Q: The target is a HIRAN domain-containing protein from Brachyspira.

Target sequence: MNKSTKHTTYIINHEESFKRIIINRNYKTKRYYIDFFVAGYKYNDGKDLIYSLLKNEPINLVHEIANPYDRFAIAIYDKDFVRLGYVPSVISPLISYKLEDKRNRVYAIIKNVKLDAADECKIEIRVFIDIDKKKKRAV

Starting minibinder sequence: MMSEKDKKALVKKVADALENGESVVEINVEEKDAEEASFLILSVMEDYPGGVEVLFNIKKDKQ

Predicted starting complex, target first:
Amino acid sequence: MNKSTKHTTYIINHEESFKRIIINRNYKTKRYYIDFFVAGYKYNDGKDLIYSLLKNEPINLVHEIANPYDRFAIAIYDKDFVRLGYVPSVISPLISYKLEDKRNRVYAIIKNVKLDAADECKIEIRVFIDIDKKKKRAV
Amino acid sequence: MMSEKDKKALVKKVADALENGESVVEINVEEKDAEEASFLILSVMEDYPGGVEVLFNIKKDKQ
């Protein structure tokens, strides 16, 4: 049995605690999705919140344009507007550009929650990007 | 930050995976190149009718 996507998705590896990101396009719908783990999840109070998080629950992406340390910072909030953390800084410029382009519909869900994983891998987000080329307005 | 050689190699690797109908392609870059590489990956995927799952692995820069 050769390695499959299922087996590689859950590789337990100390180096995996940094930035593994999946970028994919659904070939039938032509939609893009980007999967990543929430960055900056480190709080004990977060354990109470994490128990209430559900797969497929919508989440809110908020571009912190006034952030003095990173103008591309994108905060991640649950449905009740409690901050879960941030989009990893290595991918946040891409997502920021997509959020700023009004032709895009960008939305996100909780893809997976693993209570027993390292903090860096507890919450996985899927961001969908629907690209609508018909809306090319520069007025 | 990426050299033109590295850009062409990345583009070729993703494009070849799409042309060959591969289901998965793995792209490994250093953290300093991640932003540029992410834009290149998306740009290549927009040029093809099919799809591929890109495992985008970003390594910390060695200091």

A: Every structure and every effect on binding discussed here is a computational prediction, not a measurement.

Q: What does Y48D do, in the loop after the binder's second helix?

A: It underperforms in silico. Y48 hydrogen-bonds through its backbone to the target's R25, whereas the aspartate variant cannot be placed reliably on the target. Aspartate has the same backbone atoms, so the tyrosine may matter indirectly, by shaping the loop. The starting sequence remains the working design.

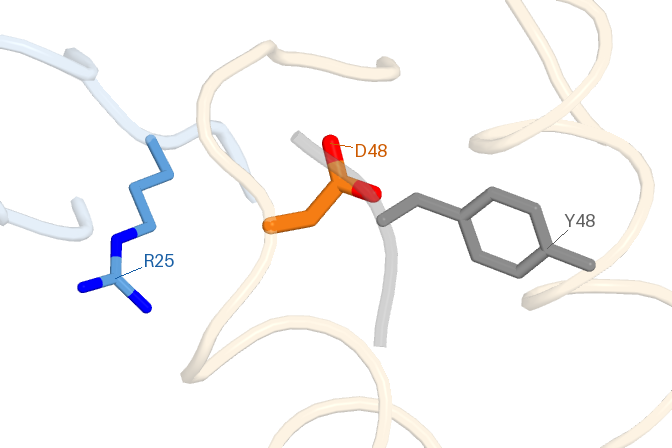
Y48D beside the target's R25, with the old side chain in gray, the new one in orange and the target in blue. These views use one predicted model apiece and draw its polar contacts as dashes; the discussion ignores those that don't recur across predictions.

Q: How about V24E, in the binder's first strand?

A: It ranks about the same. V24 has no consistent contact with the target, and the glutamate only grazes the target's K6. Opposite charges that meet so loosely seem to add little, and the valine stays.

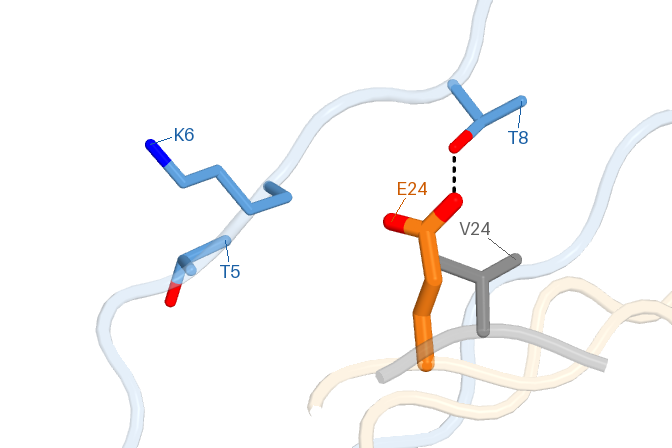
V24E with the target's T5, K6 and T8.

Q: What happens with F39Y, in the second helix?

A: Predicted affinity decreases. F39 rests against P93, L94 and Y97, a largely hydrophobic patch on a target helix. Tyrosine adds just a hydroxyl, yet the arrangement of the complex becomes uncertain. That polar group may lack room or a hydrogen-bonding partner here.

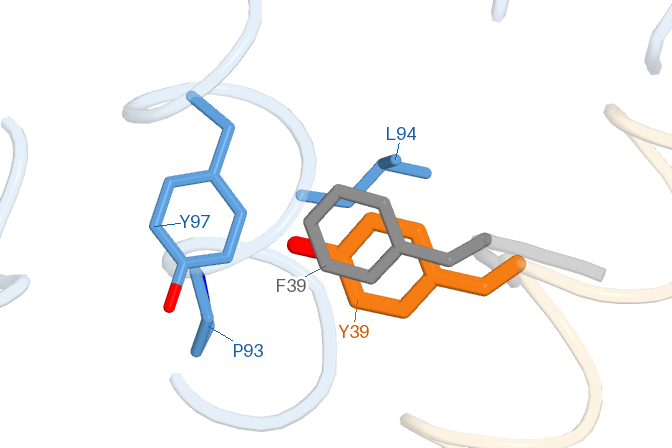
F39Y with the target's P93, L94 and Y97.

Q: And S38Y, one position earlier?

A: This variant ranks worse than the working design. The small serine lightly brushes the target's I91 and L94, and with tyrosine no dependable binding geometry emerges. A large ring could crowd the space between the binder's helix and the target, hydrophobic though those neighbors are.

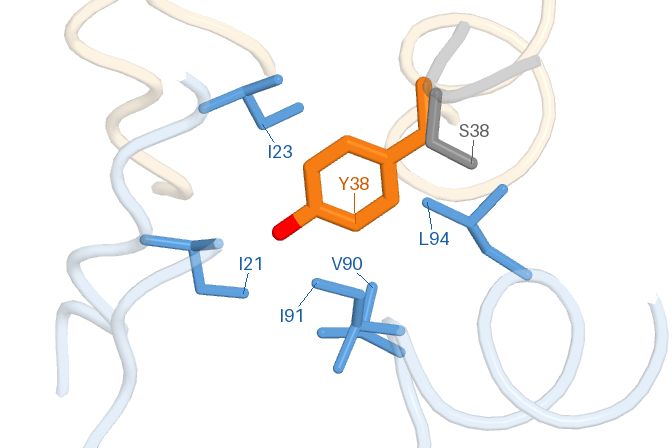
S38Y with the target's I21, I23, V90, I91 and L94.

Q: In the binder's second strand, how does I58Q fare?

A: It is predicted to weaken binding. I58 pairs its backbone with that of the target's K19 and lays its side chain against the target's V90. With glutamine, the binder's position is in doubt. Glutamine could in principle make the same backbone bond, so the likelier cost is the loss of a branched, nonpolar side chain that suits both a strand and a valine neighbor.

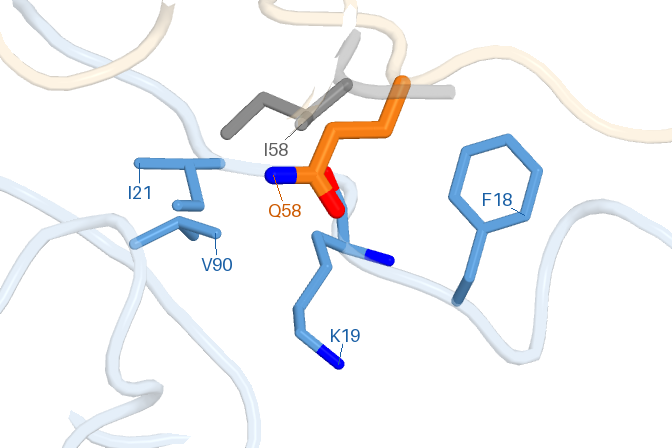
I58Q laid onto the earlier design's pose, with the target's F18, K19, I21 and V90.

Q: Back in the helix, what about F39D?

A: The predicted effect is negative. The ring that covers the target's P93, L94 and Y97 is gone, and the complex is no longer well defined. Aspartate is short and charged, so it would probably pay to shed its water while covering little of the patch.

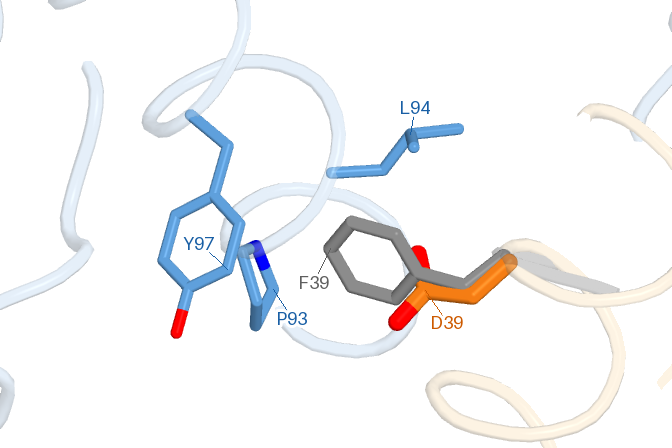
F39D superimposed on the earlier design's pose, with the target's P93, L94 and Y97.

Q: E46K reverses a charge near the end of that helix. What follows?

A: It underperforms in silico. E46 forms a salt bridge with the target's K98, leans on the target's Y32 and hydrogen-bonds to that tyrosine through its backbone. The lysine variant has no trustworthy placement. A reasonable inference is that attraction to K98 turns into repulsion.

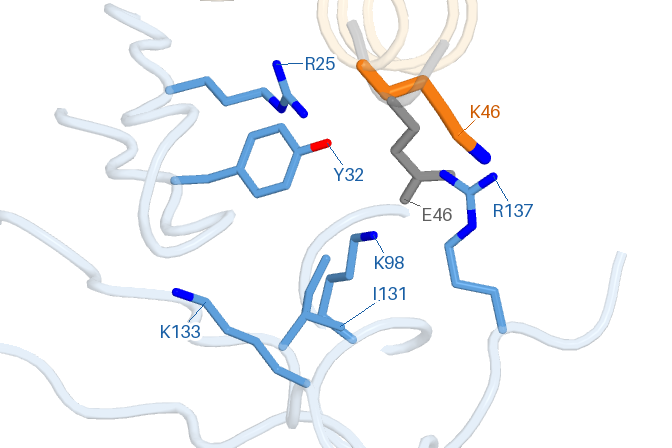
E46K with the target's R25, Y32, K98, I131, K133 and R137.

Q: What does M45Q do, next door?

A: Predicted affinity drops. M45 nestles against the target's N24, R25 and Y32, and its backbone hydrogen-bonds to R25. Glutamine is similar in length, but leaves the docking unresolved. Its polar amide is presumably a poor replacement for methionine's nonpolar tip.

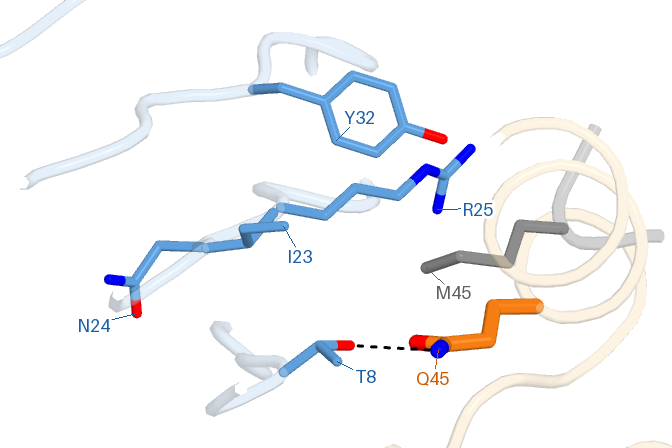
M45Q with the target's T8, I23, N24, R25 and Y32.

Q: How does F39M compare with the working design?

A: It ranks worse. Phenylalanine's contacts with the target's P93, L94 and Y97 give way to an interface too uncertain to read, although methionine is hydrophobic too. Together with the tyrosine and aspartate variants, this suggests that the patch prefers a flat, wholly nonpolar ring.

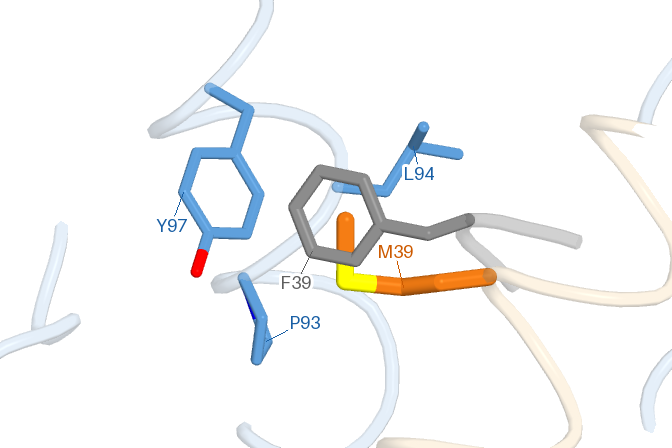
F39M with the target's P93, L94 and Y97.

Q: What about E35R, a charge reversal one helical turn earlier?

A: It outperforms the starting sequence in silico. E35 lies against the target's P93. Arginine keeps that contact, extends to the target's V90 and hydrogen-bonds to the backbone of its S89. Elsewhere, the binder's V52 gains a backbone pairing with the target's R25. Arginine probably suits the site because its long stem covers nonpolar surface while its tip donates a hydrogen bond, which glutamate cannot do. E35R enters the working design.

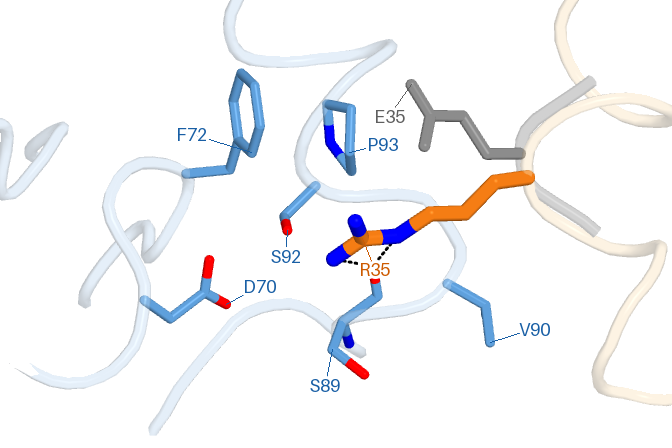
E35R with the target's D70, F72, S89, V90, S92 and P93.

Q: On that background, what is the effect of G51Y, in the loop before the second strand?

A: The predicted effect is negative. G51 skims the target's R25 and Y27, and tyrosine makes equally faint contact with N24 and R25. Meanwhile the binder's L42 loses its packing against the target's K98, and M45 its packing against R25 and Y32. The bulky ring seems to disturb nearby contacts without offering much in return, and it is not kept.

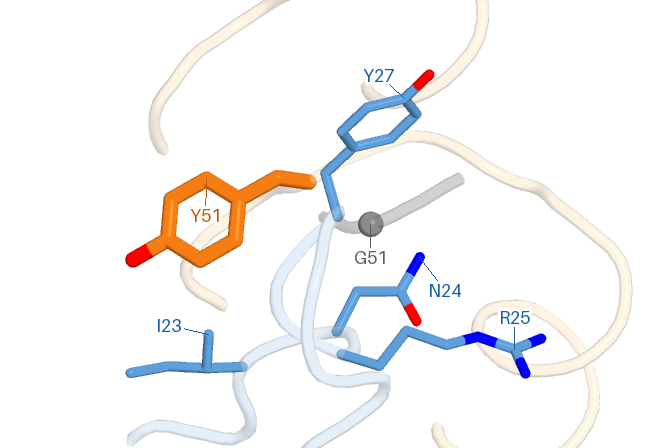
G51Y with the target's I23, N24, R25 and Y27.

Q: And L42V, in the second helix?

A: Predicted affinity increases by a large margin. Leucine sits against the target's Y32, L94 and K98. Valine retains Y32 and L94, gives up K98, and hydrogen-bonds to Y32 through its backbone. A shorter side chain may let the helix settle more snugly, though the contacts alone do not explain so large a gain. The working design becomes E35R+L42V.

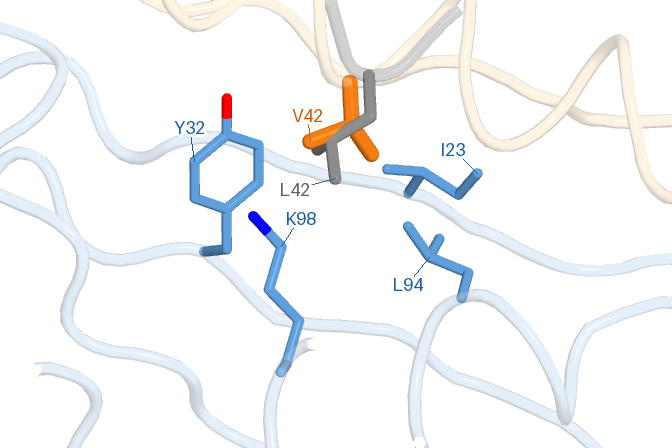
L42V with the target's I23, Y32, L94 and K98.

Q: How does E31I do, near the start of that helix?

A: It ranks far worse. E31 has only a glancing contact with the target's V90, and isoleucine finds no steady partner. The whole binder shifts: its S38 hydrogen-bonds to the backbone of the target's V90, and its I41 and M45 meet the target's I12 and Y10, respectively. In exchange, R35 loses its hold on the target's S89 and V90, and F39 comes off L94. The local contacts do not explain the shift, but a peripheral residue is evidently not always safe to change. E31 stays.

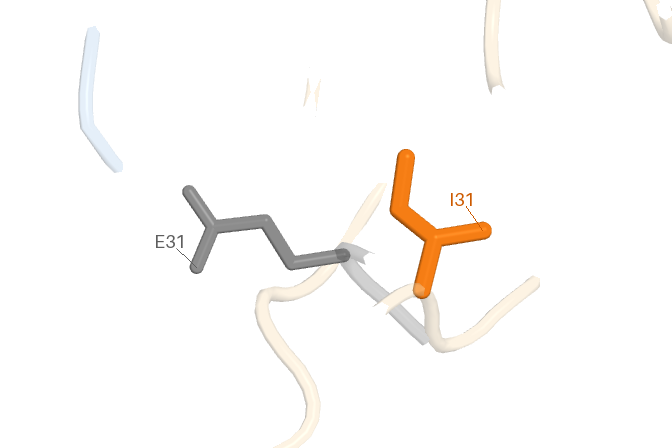
E31I with the old binder laid onto the new pose and no target residue close enough to be drawn.

Q: Returning to the loop, what does G51S do?

A: It is predicted to strengthen binding. Where glycine merely brushes the target's R25 and Y27, serine hydrogen-bonds to their backbones. The binder's E46 now rests on R25 and its P49 on Y27, although M45 leaves the target's Y32 and Y48 loses its backbone bond to R25. Unlike tyrosine, serine holds its hydroxyl close to the chain, which probably fits this space better. G51S joins the working design.

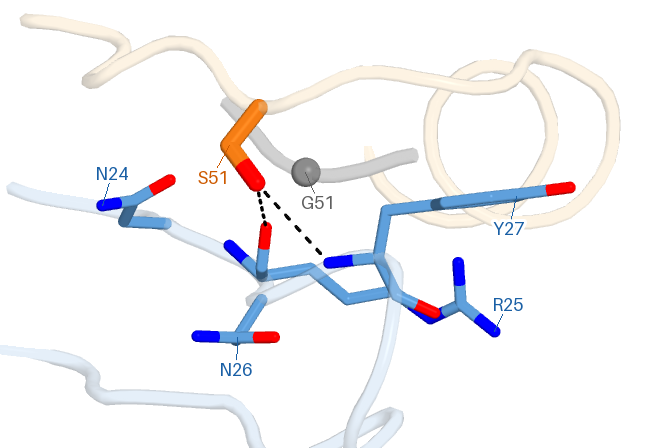
G51S with the target's N24, R25, N26 and Y27.

Q: What about K59S, at the end of the second strand?

A: Predicted affinity is essentially unchanged. K59 only just reaches the target's F18 in the working design, and serine has no lasting contact. There appears to be little to lose here, and the substitution is not carried forward.

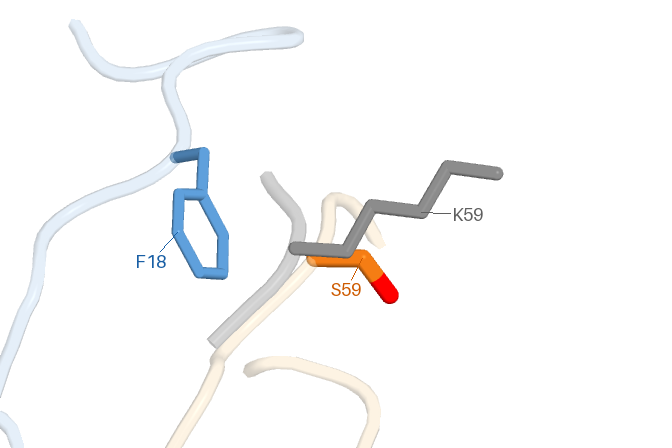
K59S with the target's F18.

Q: And M45E, in the second helix?

A: The predicted effect is strongly negative. M45 fits against the target's I23, N24 and R25 and hydrogen-bonds to R25 through its backbone, while glutamate hardly reaches R25. The binder moves, and its V44 takes up a backbone bond to R25. E46 loses its packing against the target's R25 and Y32, along with its hydrogen bond to Y32. As with glutamine, a polar tip seems unsuited to this spot, even with an arginine nearby. The methionine stays.

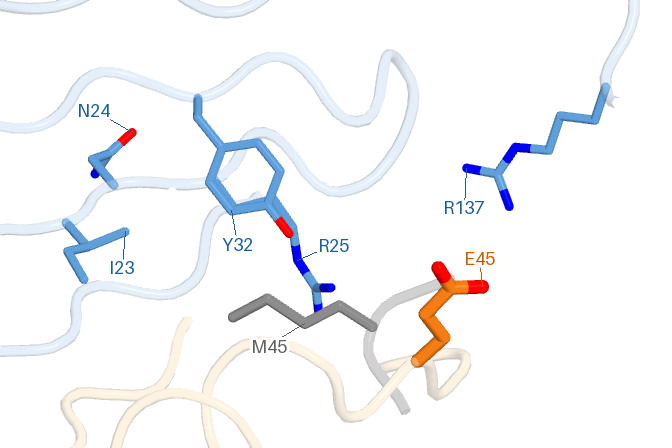
M45E with the target's I23, N24, R25, Y32 and R137.

Q: Which design ranks best overall?

A: The one carrying E35R+L42V+G51S. It ranks far better than the starting sequence, and its interface is predicted with confidence.

Its sequence: MMSEKDKKALVKKVADALENGESVVEINVEEKDAREASFLIVSVMEDYPGSVEVLFNIKKDKQ

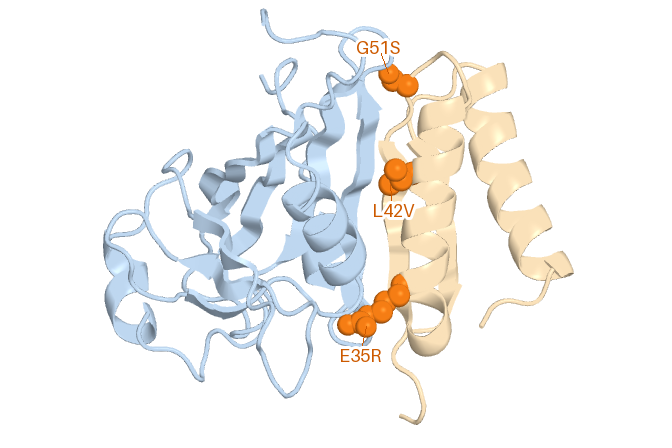
The whole final complex, with the target in pale blue, the binder in pale orange and the side chains that differ from the start as orange spheres.

Q: So what does this target want from a binder?

A: The predictions favor a strand, a helix and the loop between them working together. In the strand, the binder's V54, F56 and I58 pair backbone to backbone with the target's I23, I21 and K19. Nonpolar side chains accompany that pairing, with F56 against I21 and I23, and I58 against I21 and V90. Polar contacts flank it, from the binder's E26 and N57 to the target's R20 and from E53 to the target's Y33, though no variant tests them.

Along the helix, the favored choices are arginine at 35, which reaches the backbone of the target's S89 and in the final complex forms a salt bridge with its D70; phenylalanine at 39 for the target's P93, L94 and Y97; and a compact valine at 42 for its Y32 and L94. Methionine at 45 covers the target's I23 to R25, and glutamate at 46 pairs with its K98. In the loop, a small hydrogen-bonding serine at 51 engages the target's backbone.

The predictions disfavor bulky rings at binder positions 38 and 51, polar or charged replacements at 39, 45 and 58, and a positive charge at 46. They also argue against methionine at 39, aspartate at 48 and isoleucine at 31, so added hydrophobicity alone is no guide. Positions 24 and 59 appear indifferent to the substitutions tried.